Biochemist: The target is a carboxypeptidase regulatory-like domain-containing protein from Dokdonia.

Target sequence: MRILFAIVCCAFLMSCGSDDGGETVEPVVCPTVTLAGFEIRVVNATNGNPLSGVMITAREGNIFEEVLAEVAATPGTYQGVFEREGSYVLVVELDGFQTVVTDAITVGRLNDECETLDTQNLSFSLSEL

Starting nanobody, numbered sequentially along the chain: QVQLVESGGGLVQAGGSLRLSCAASGITLSTLPVGWYRQAPGKERELVAGIFLSFNDSYYADSVKGRFTISRDNAKNTVYLQMNSLKPEDTAVYYCAADRFRSGYEVYWGQGTQVTVSS

Structural biologist: Every structure and outcome here is computed, and none is measured.

Biochemist: Up, down or flat: what does F101→I in the nanobody do to predicted binding?

Structural biologist: Down. F101, in CDR3, rests against the target's Q79 and F82. Isoleucine keeps the hydrophobic character but gives up the flat ring, which may matter in this sequence. The mutant has no dependable pose to check that against.

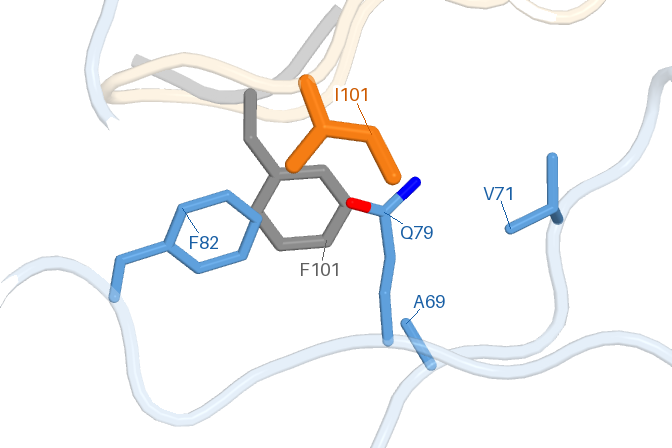
F101→I near target A69, V71, Q79 and F82, with the old side chain gray, the new one orange and target residues blue. In every panel, a dashed line is a polar contact in that particular model; a bond that most other predictions lack is treated as absent in the text.

Biochemist: Can I order F52→L without worrying about losing binding?

Structural biologist: No, binding is predicted to drop. The CDR2 ring lies across the target's E39, V71, T74 and T77, a largely polar patch. With leucine the binding mode becomes uncertain. It covers less surface and has no hydrogen bonds to offer in return, which could explain the loss.

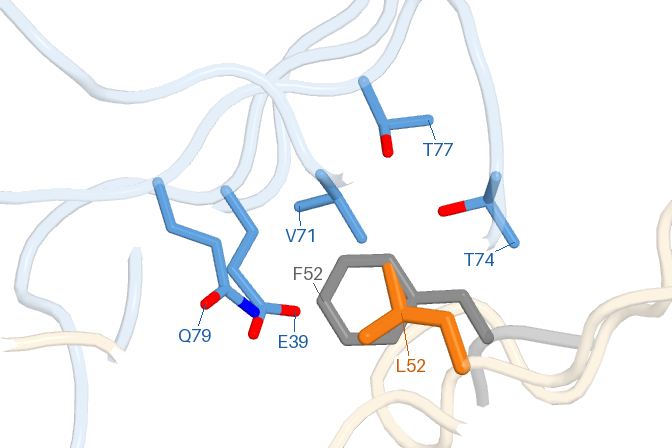
F52→L beside target E39, V71, T74, T77 and Q79.

Biochemist: I need a binder at least as good as the parent sequence. Does G35→L/G50→L clear that bar?

Structural biologist: No, it is predicted to fall short. G35 in CDR1 grazes target A73, and G50 in CDR2 grazes A73 and T74. Leucines could crowd the space this target loop occupies, but the mutant cannot be placed reliably, and neither substitution can be singled out.

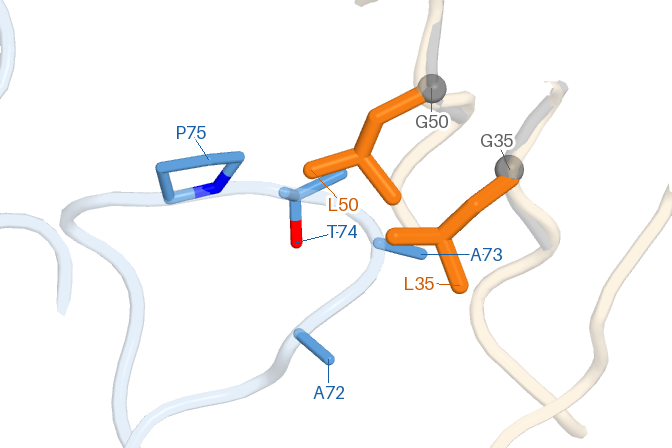
G35→L/G50→L laid onto the parent's pose, near target A72, A73, T74 and P75.

Biochemist: How does I51→H/F101→P affect the thermodynamic favourability of binding?

Structural biologist: It is predicted to go down, and no clear pose emerges. I51 in CDR2 only brushes target T74, so histidine might matter more to the nanobody's own packing. Proline removes the ring that meets target Q79 and F82 and constrains the CDR3 backbone. Either could be responsible.

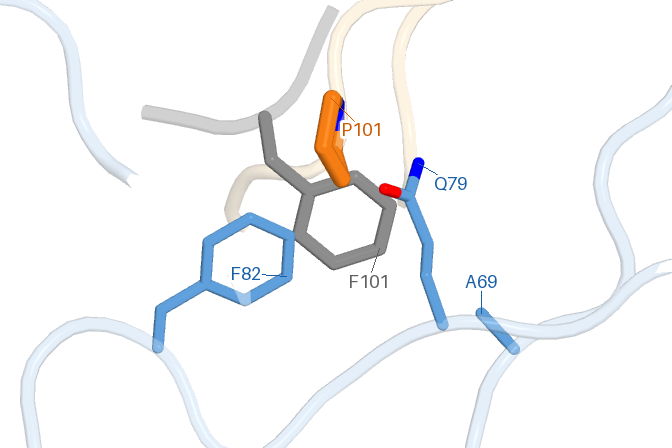
F101→P laid onto the parent's pose, near target A69, Q79 and F82.

Biochemist: Up, down or flat for S54→K?

Structural biologist: Down, in the prediction. This CDR2 serine sits against target E39 and hydrogen-bonds to both E39 and N121. A lysine near a glutamate sounds attractive, yet the complex becomes poorly defined. Its long side chain may be unable to reproduce serine's close-range bonds.

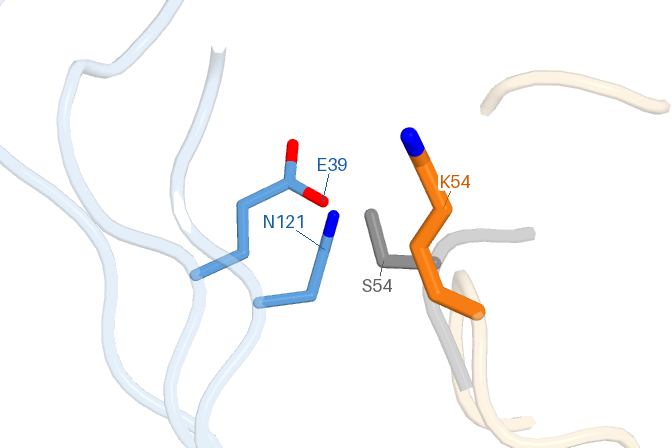
S54→K beside target E39 and N121.

Biochemist: Is Y59→F safe to order?

Structural biologist: No, expect weaker binding. Y59 in CDR2 leans on target P75, a common pairing of aromatic ring and proline. Phenylalanine loses only the hydroxyl, which has no evident hydrogen bond to the target, yet the pose turns uncertain. The contacts don't explain this one.

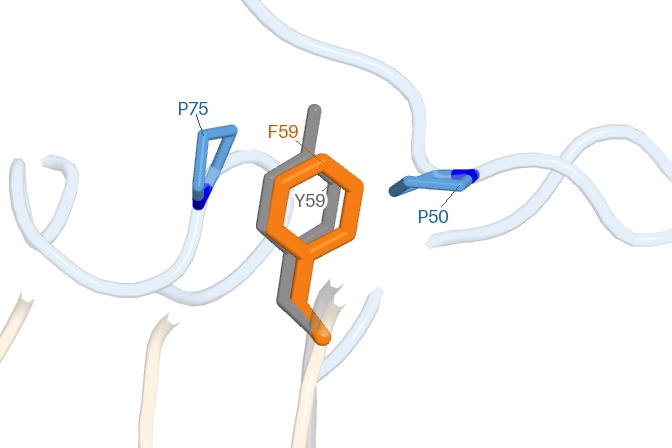
Y59→F laid onto the parent's pose, near target P50 and P75.

Biochemist: Does G50→S at least match the parent sequence?

Structural biologist: No, it is predicted to fall far short. Glycine lightly touches target A73 and T74, and even a serine here leaves no convincing pose. I infer that there is little room for a side chain, which also fits the double leucine mutant.

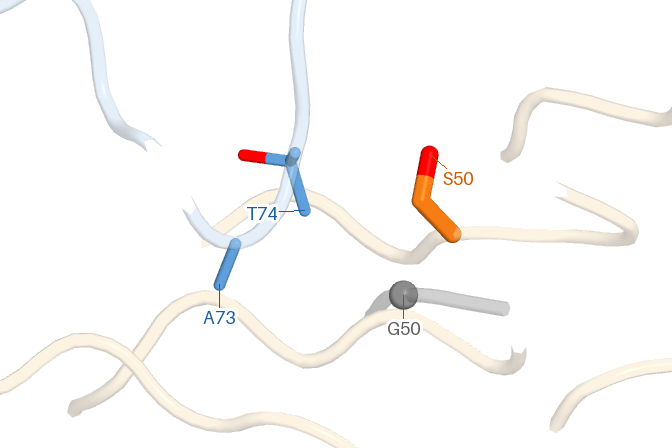
G50→S beside target A73 and T74.

Biochemist: How does the favourability of binding respond to F101→Y/R102→F?

Structural biologist: It rises sharply in the prediction, and this becomes the parent sequence. The contacts don't show why. Y101 keeps target F82 but loses Q79, and position 102, also in CDR3, has no steady target contact as either residue. The nanobody's D99 even loses its hydrogen bond to the backbone of target A72. Trading a flexible, charged arginine for a ring might alter how CDR3 settles, but the gain belongs to the pair.

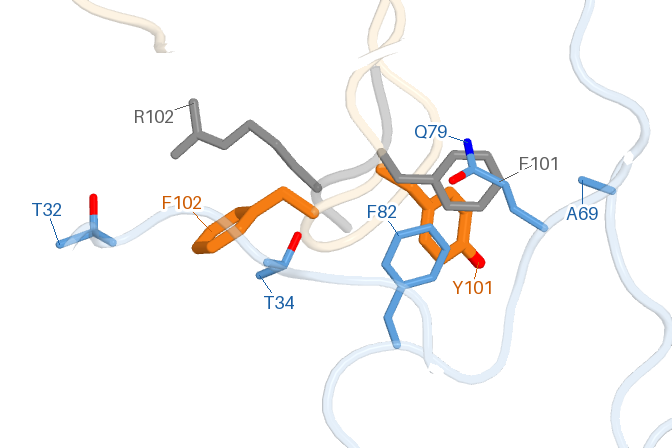
F101→Y/R102→F near target T32, T34, A69, Q79 and F82.

Biochemist: Which way does S54→Q move binding: up, down or flat?

Structural biologist: Far down, by prediction. In this parent, S54 touches target E39 and hydrogen-bonds to it. Glutamine can form hydrogen bonds too, but its polar group sits farther from the backbone. That may be a poor fit in this sequence, though the mutant's pose is too uncertain to say.

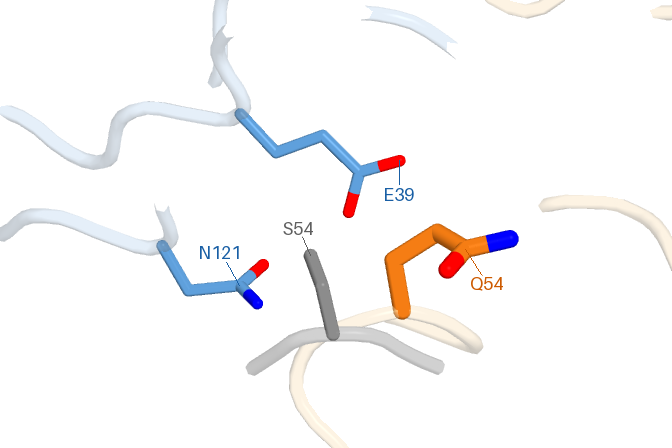
S54→Q beside target E39 and N121.

Biochemist: Can I order I51→S/D57→H without risking binding?

Structural biologist: No, a large drop is predicted. I51 makes only glancing contact with target T74, whereas D57 in CDR2 forms a salt bridge with target R41. Histidine removes that negative charge, and serine removes hydrophobic bulk that may support CDR2. The salt bridge is an obvious suspect, but with both substitutions together and no trustworthy pose, I can't separate them.

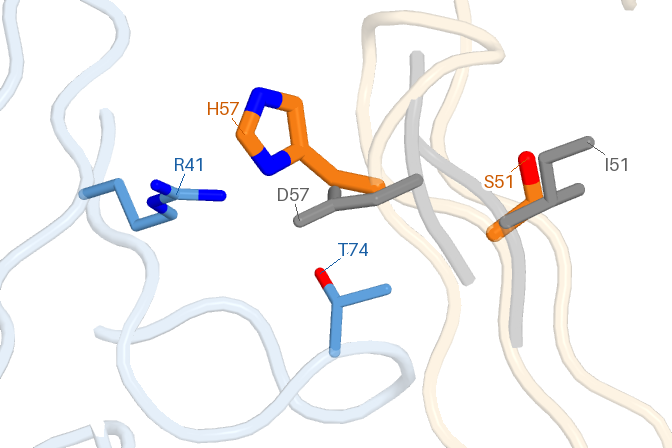
I51→S/D57→H laid onto the parent's pose, near target R41 and T74.

Biochemist: Is F52→Q at least as good as the parent sequence?

Structural biologist: Yes, it is predicted to surpass it, and becomes the new parent. Glutamine gives up the ring's contacts with target E39 and V71, stays against T74, and hydrogen-bonds to T74 and T77. An amide can pair with those threonine hydroxyls, as neither phenylalanine nor leucine can, and that probably explains the gain. Elsewhere, the nanobody's T31 reaches target V33, Y101 reaches target A69, and the S54 backbone bonds to target E39.

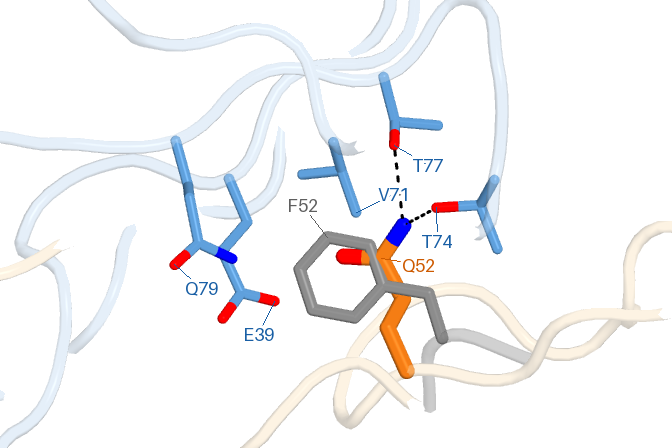
F52→Q beside target E39, V71, T74, T77 and Q79.

Biochemist: What happens to the favourability of binding with D99→Y/Y101→T?

Structural biologist: It is predicted to fall steeply. In CDR3, D99 only skims target A72 and A73, and tyrosine makes fuller contact with both. But Y101 in this parent lies against target A69, V71, Q79 and F82 and hydrogen-bonds to the backbone of E70 and A72, while threonine holds no steady contact. The nanobody's T31 also leaves target L35. Vacating that mostly hydrophobic patch plausibly outweighs the new contacts, although Y99 may share the blame.

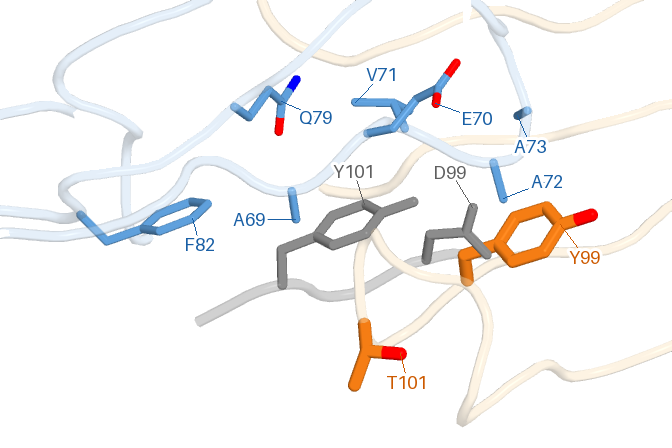
D99→Y/Y101→T near target A69, E70, V71, A72, A73, Q79 and F82.

Biochemist: And F55→Q: up, down or flat?

Structural biologist: The prediction is strongly down. F55 in CDR2 covers target E39, I40, R41 and T77, all on strands. A ring can lie over the nonpolar stems of glutamate and arginine, and glutamine probably lacks the broad face for that. The mutant has no well-defined pose.

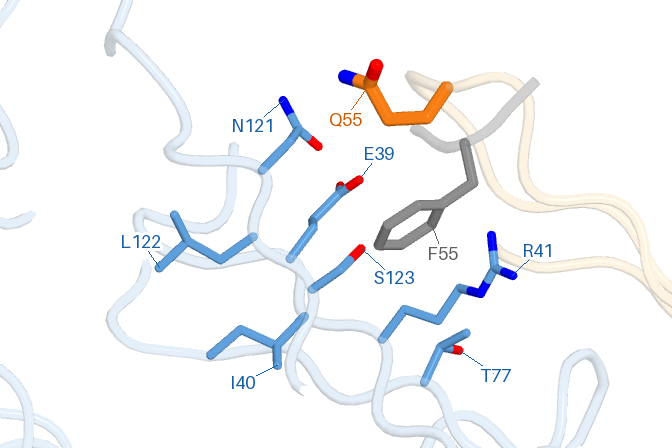
F55→Q beside target E39, I40, R41, T77, N121, L122 and S123.

Biochemist: Could I order Y105→K and count on keeping binding?

Structural biologist: No, predicted binding drops a long way. Neither residue makes steady target contact from this CDR3 position, yet over in CDR2, S54 loses its backbone hydrogen bond to target E39 and its bond to target N121. The tyrosine may help hold CDR3, and so the whole nanobody, in position, but direct contacts don't account for the loss.

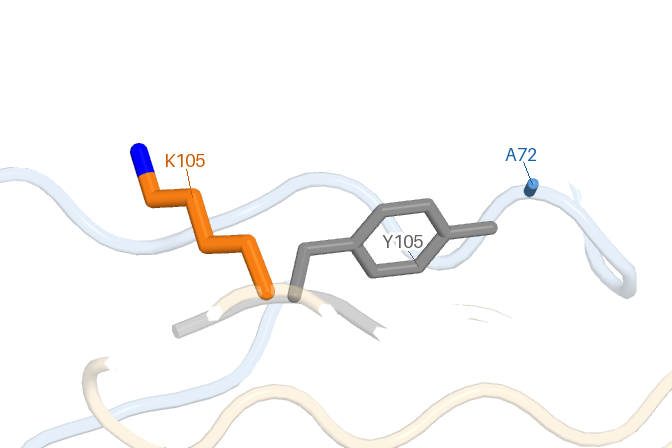
Y105→K near target A72.

Biochemist: Does F55→W meet the bar set by the parent sequence?

Structural biologist: Yes, it is predicted to roughly match it, so the parent stays. Tryptophan keeps target I40 and R41, and exchanges E39 and T77 for L122. Taken with the glutamine mutant, that suggests this surface favours an aromatic face, with no clear reward for a larger one.

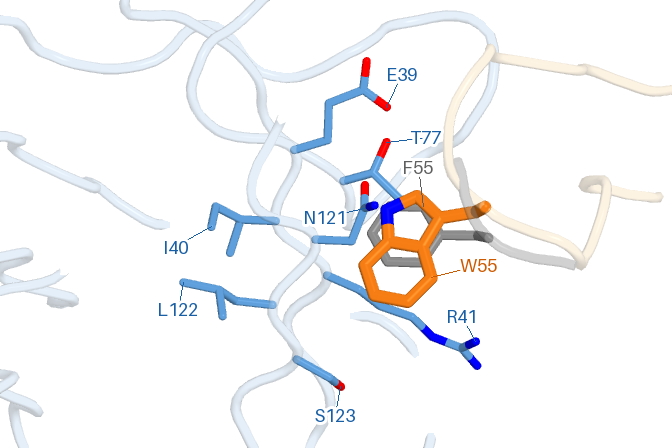
F55→W beside target E39, I40, R41, T77, N121, L122 and S123.

Biochemist: How is the favourability of binding affected by Y101→I?

Structural biologist: It goes up in the prediction, and the substitution is kept. Isoleucine loses target A69 and the tyrosine's backbone hydrogen bonds, but retains target V71, Q79 and F82. Meanwhile the nanobody's Q52 gains a hydrogen bond to target Q79, and D99 bonds to the backbone of target A72 and A73. A compact hydrophobic side chain may let those neighbours settle closer. Isoleucine here was unfavourable in the starting sequence, so its value apparently depends on Q52, F102 or both.

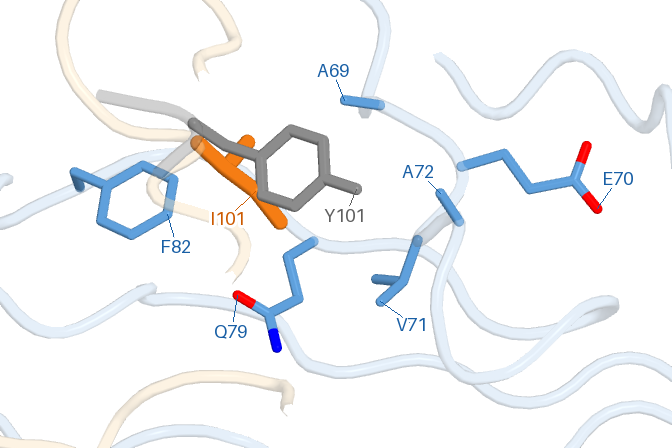
Y101→I near target A69, E70, V71, A72, Q79 and F82.

Biochemist: On this parent, is S54→Q up, down or flat?

Structural biologist: About flat, as predicted, so serine stays. Glutamine gives up serine's hydrogen bonds to target E39 and N121 and simply rests against N121. The same substitution was very costly earlier. Perhaps the bonds now made by the nanobody's Q52 and D99 leave it less reliant on this position.

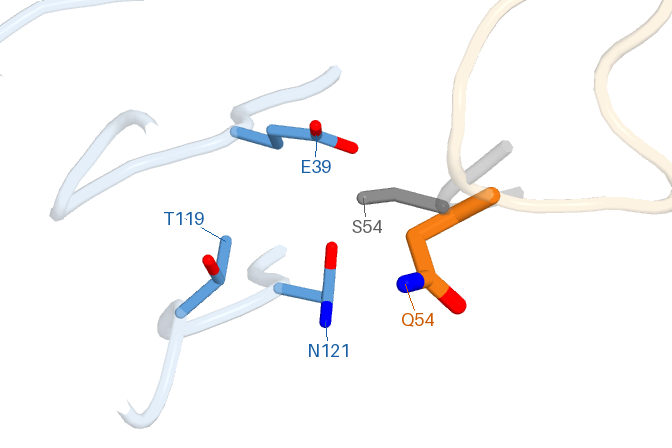
S54→Q beside target E39, T119 and N121.

Biochemist: Which design comes out best overall?

Structural biologist: The one carrying F52→Q/F101→I/R102→F. It is predicted to bind far better than the start, with a confidently modelled interface.

Its sequence is: QVQLVESGGGLVQAGGSLRLSCAASGITLSTLPVGWYRQAPGKERELVAGIQLSFNDSYYADSVKGRFTISRDNAKNTVYLQMNSLKPEDTAVYYCAADRIFSGYEVYWGQGTQVTVSS

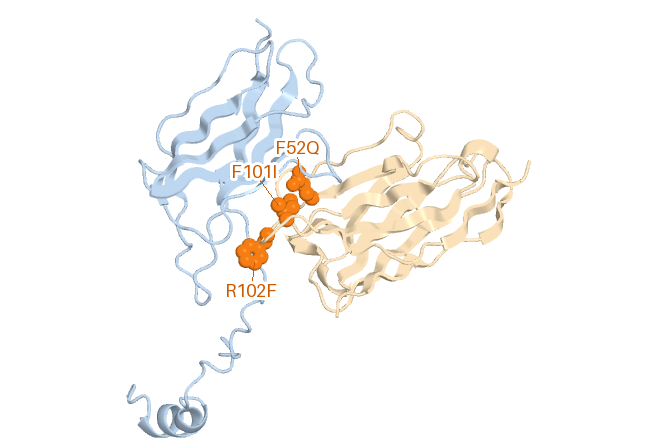
The final complex, with the target pale blue, the nanobody pale orange and the side chains that differ from the start as orange spheres.

Biochemist: What does this target want from a binder?

Structural biologist: On the target's strands, the predictions favour matched polar groups alongside an aromatic ring. The nanobody's Q52 hydrogen-bonds to target T77 and Q79, as well as T74 in the neighbouring loop. S54 bonds to target E39 and N121, and D57 pairs with target R41. Position 55 needs a ring, phenylalanine or tryptophan, over target I40 and R41.

Around the target's loops, they favour hydrophobic contact and hydrogen bonds to the backbone. The nanobody's I101 meets target V71, Q79 and F82, and in the final model F102 meets target T34 and F82. D99 bonds to the backbone of target A72 and A73, while Y105 now touches target A69 and bonds to the A72 backbone. Y59 and framework L47 flank target P75, P33 meets target V71, and T31 meets target V33 and L35.

The predictions argue against adding a side chain at nanobody position 50, and against leucine at 52, lysine at 54 or 105, glutamine at 55 and phenylalanine at 59. Proline or threonine at 101, histidine at 57 and the changes at 35, 51 and 99 fare poorly too, but appear only in pairs. Positions 54 and 101 are best judged in context, since the same residue can fare differently as the rest of the nanobody changes.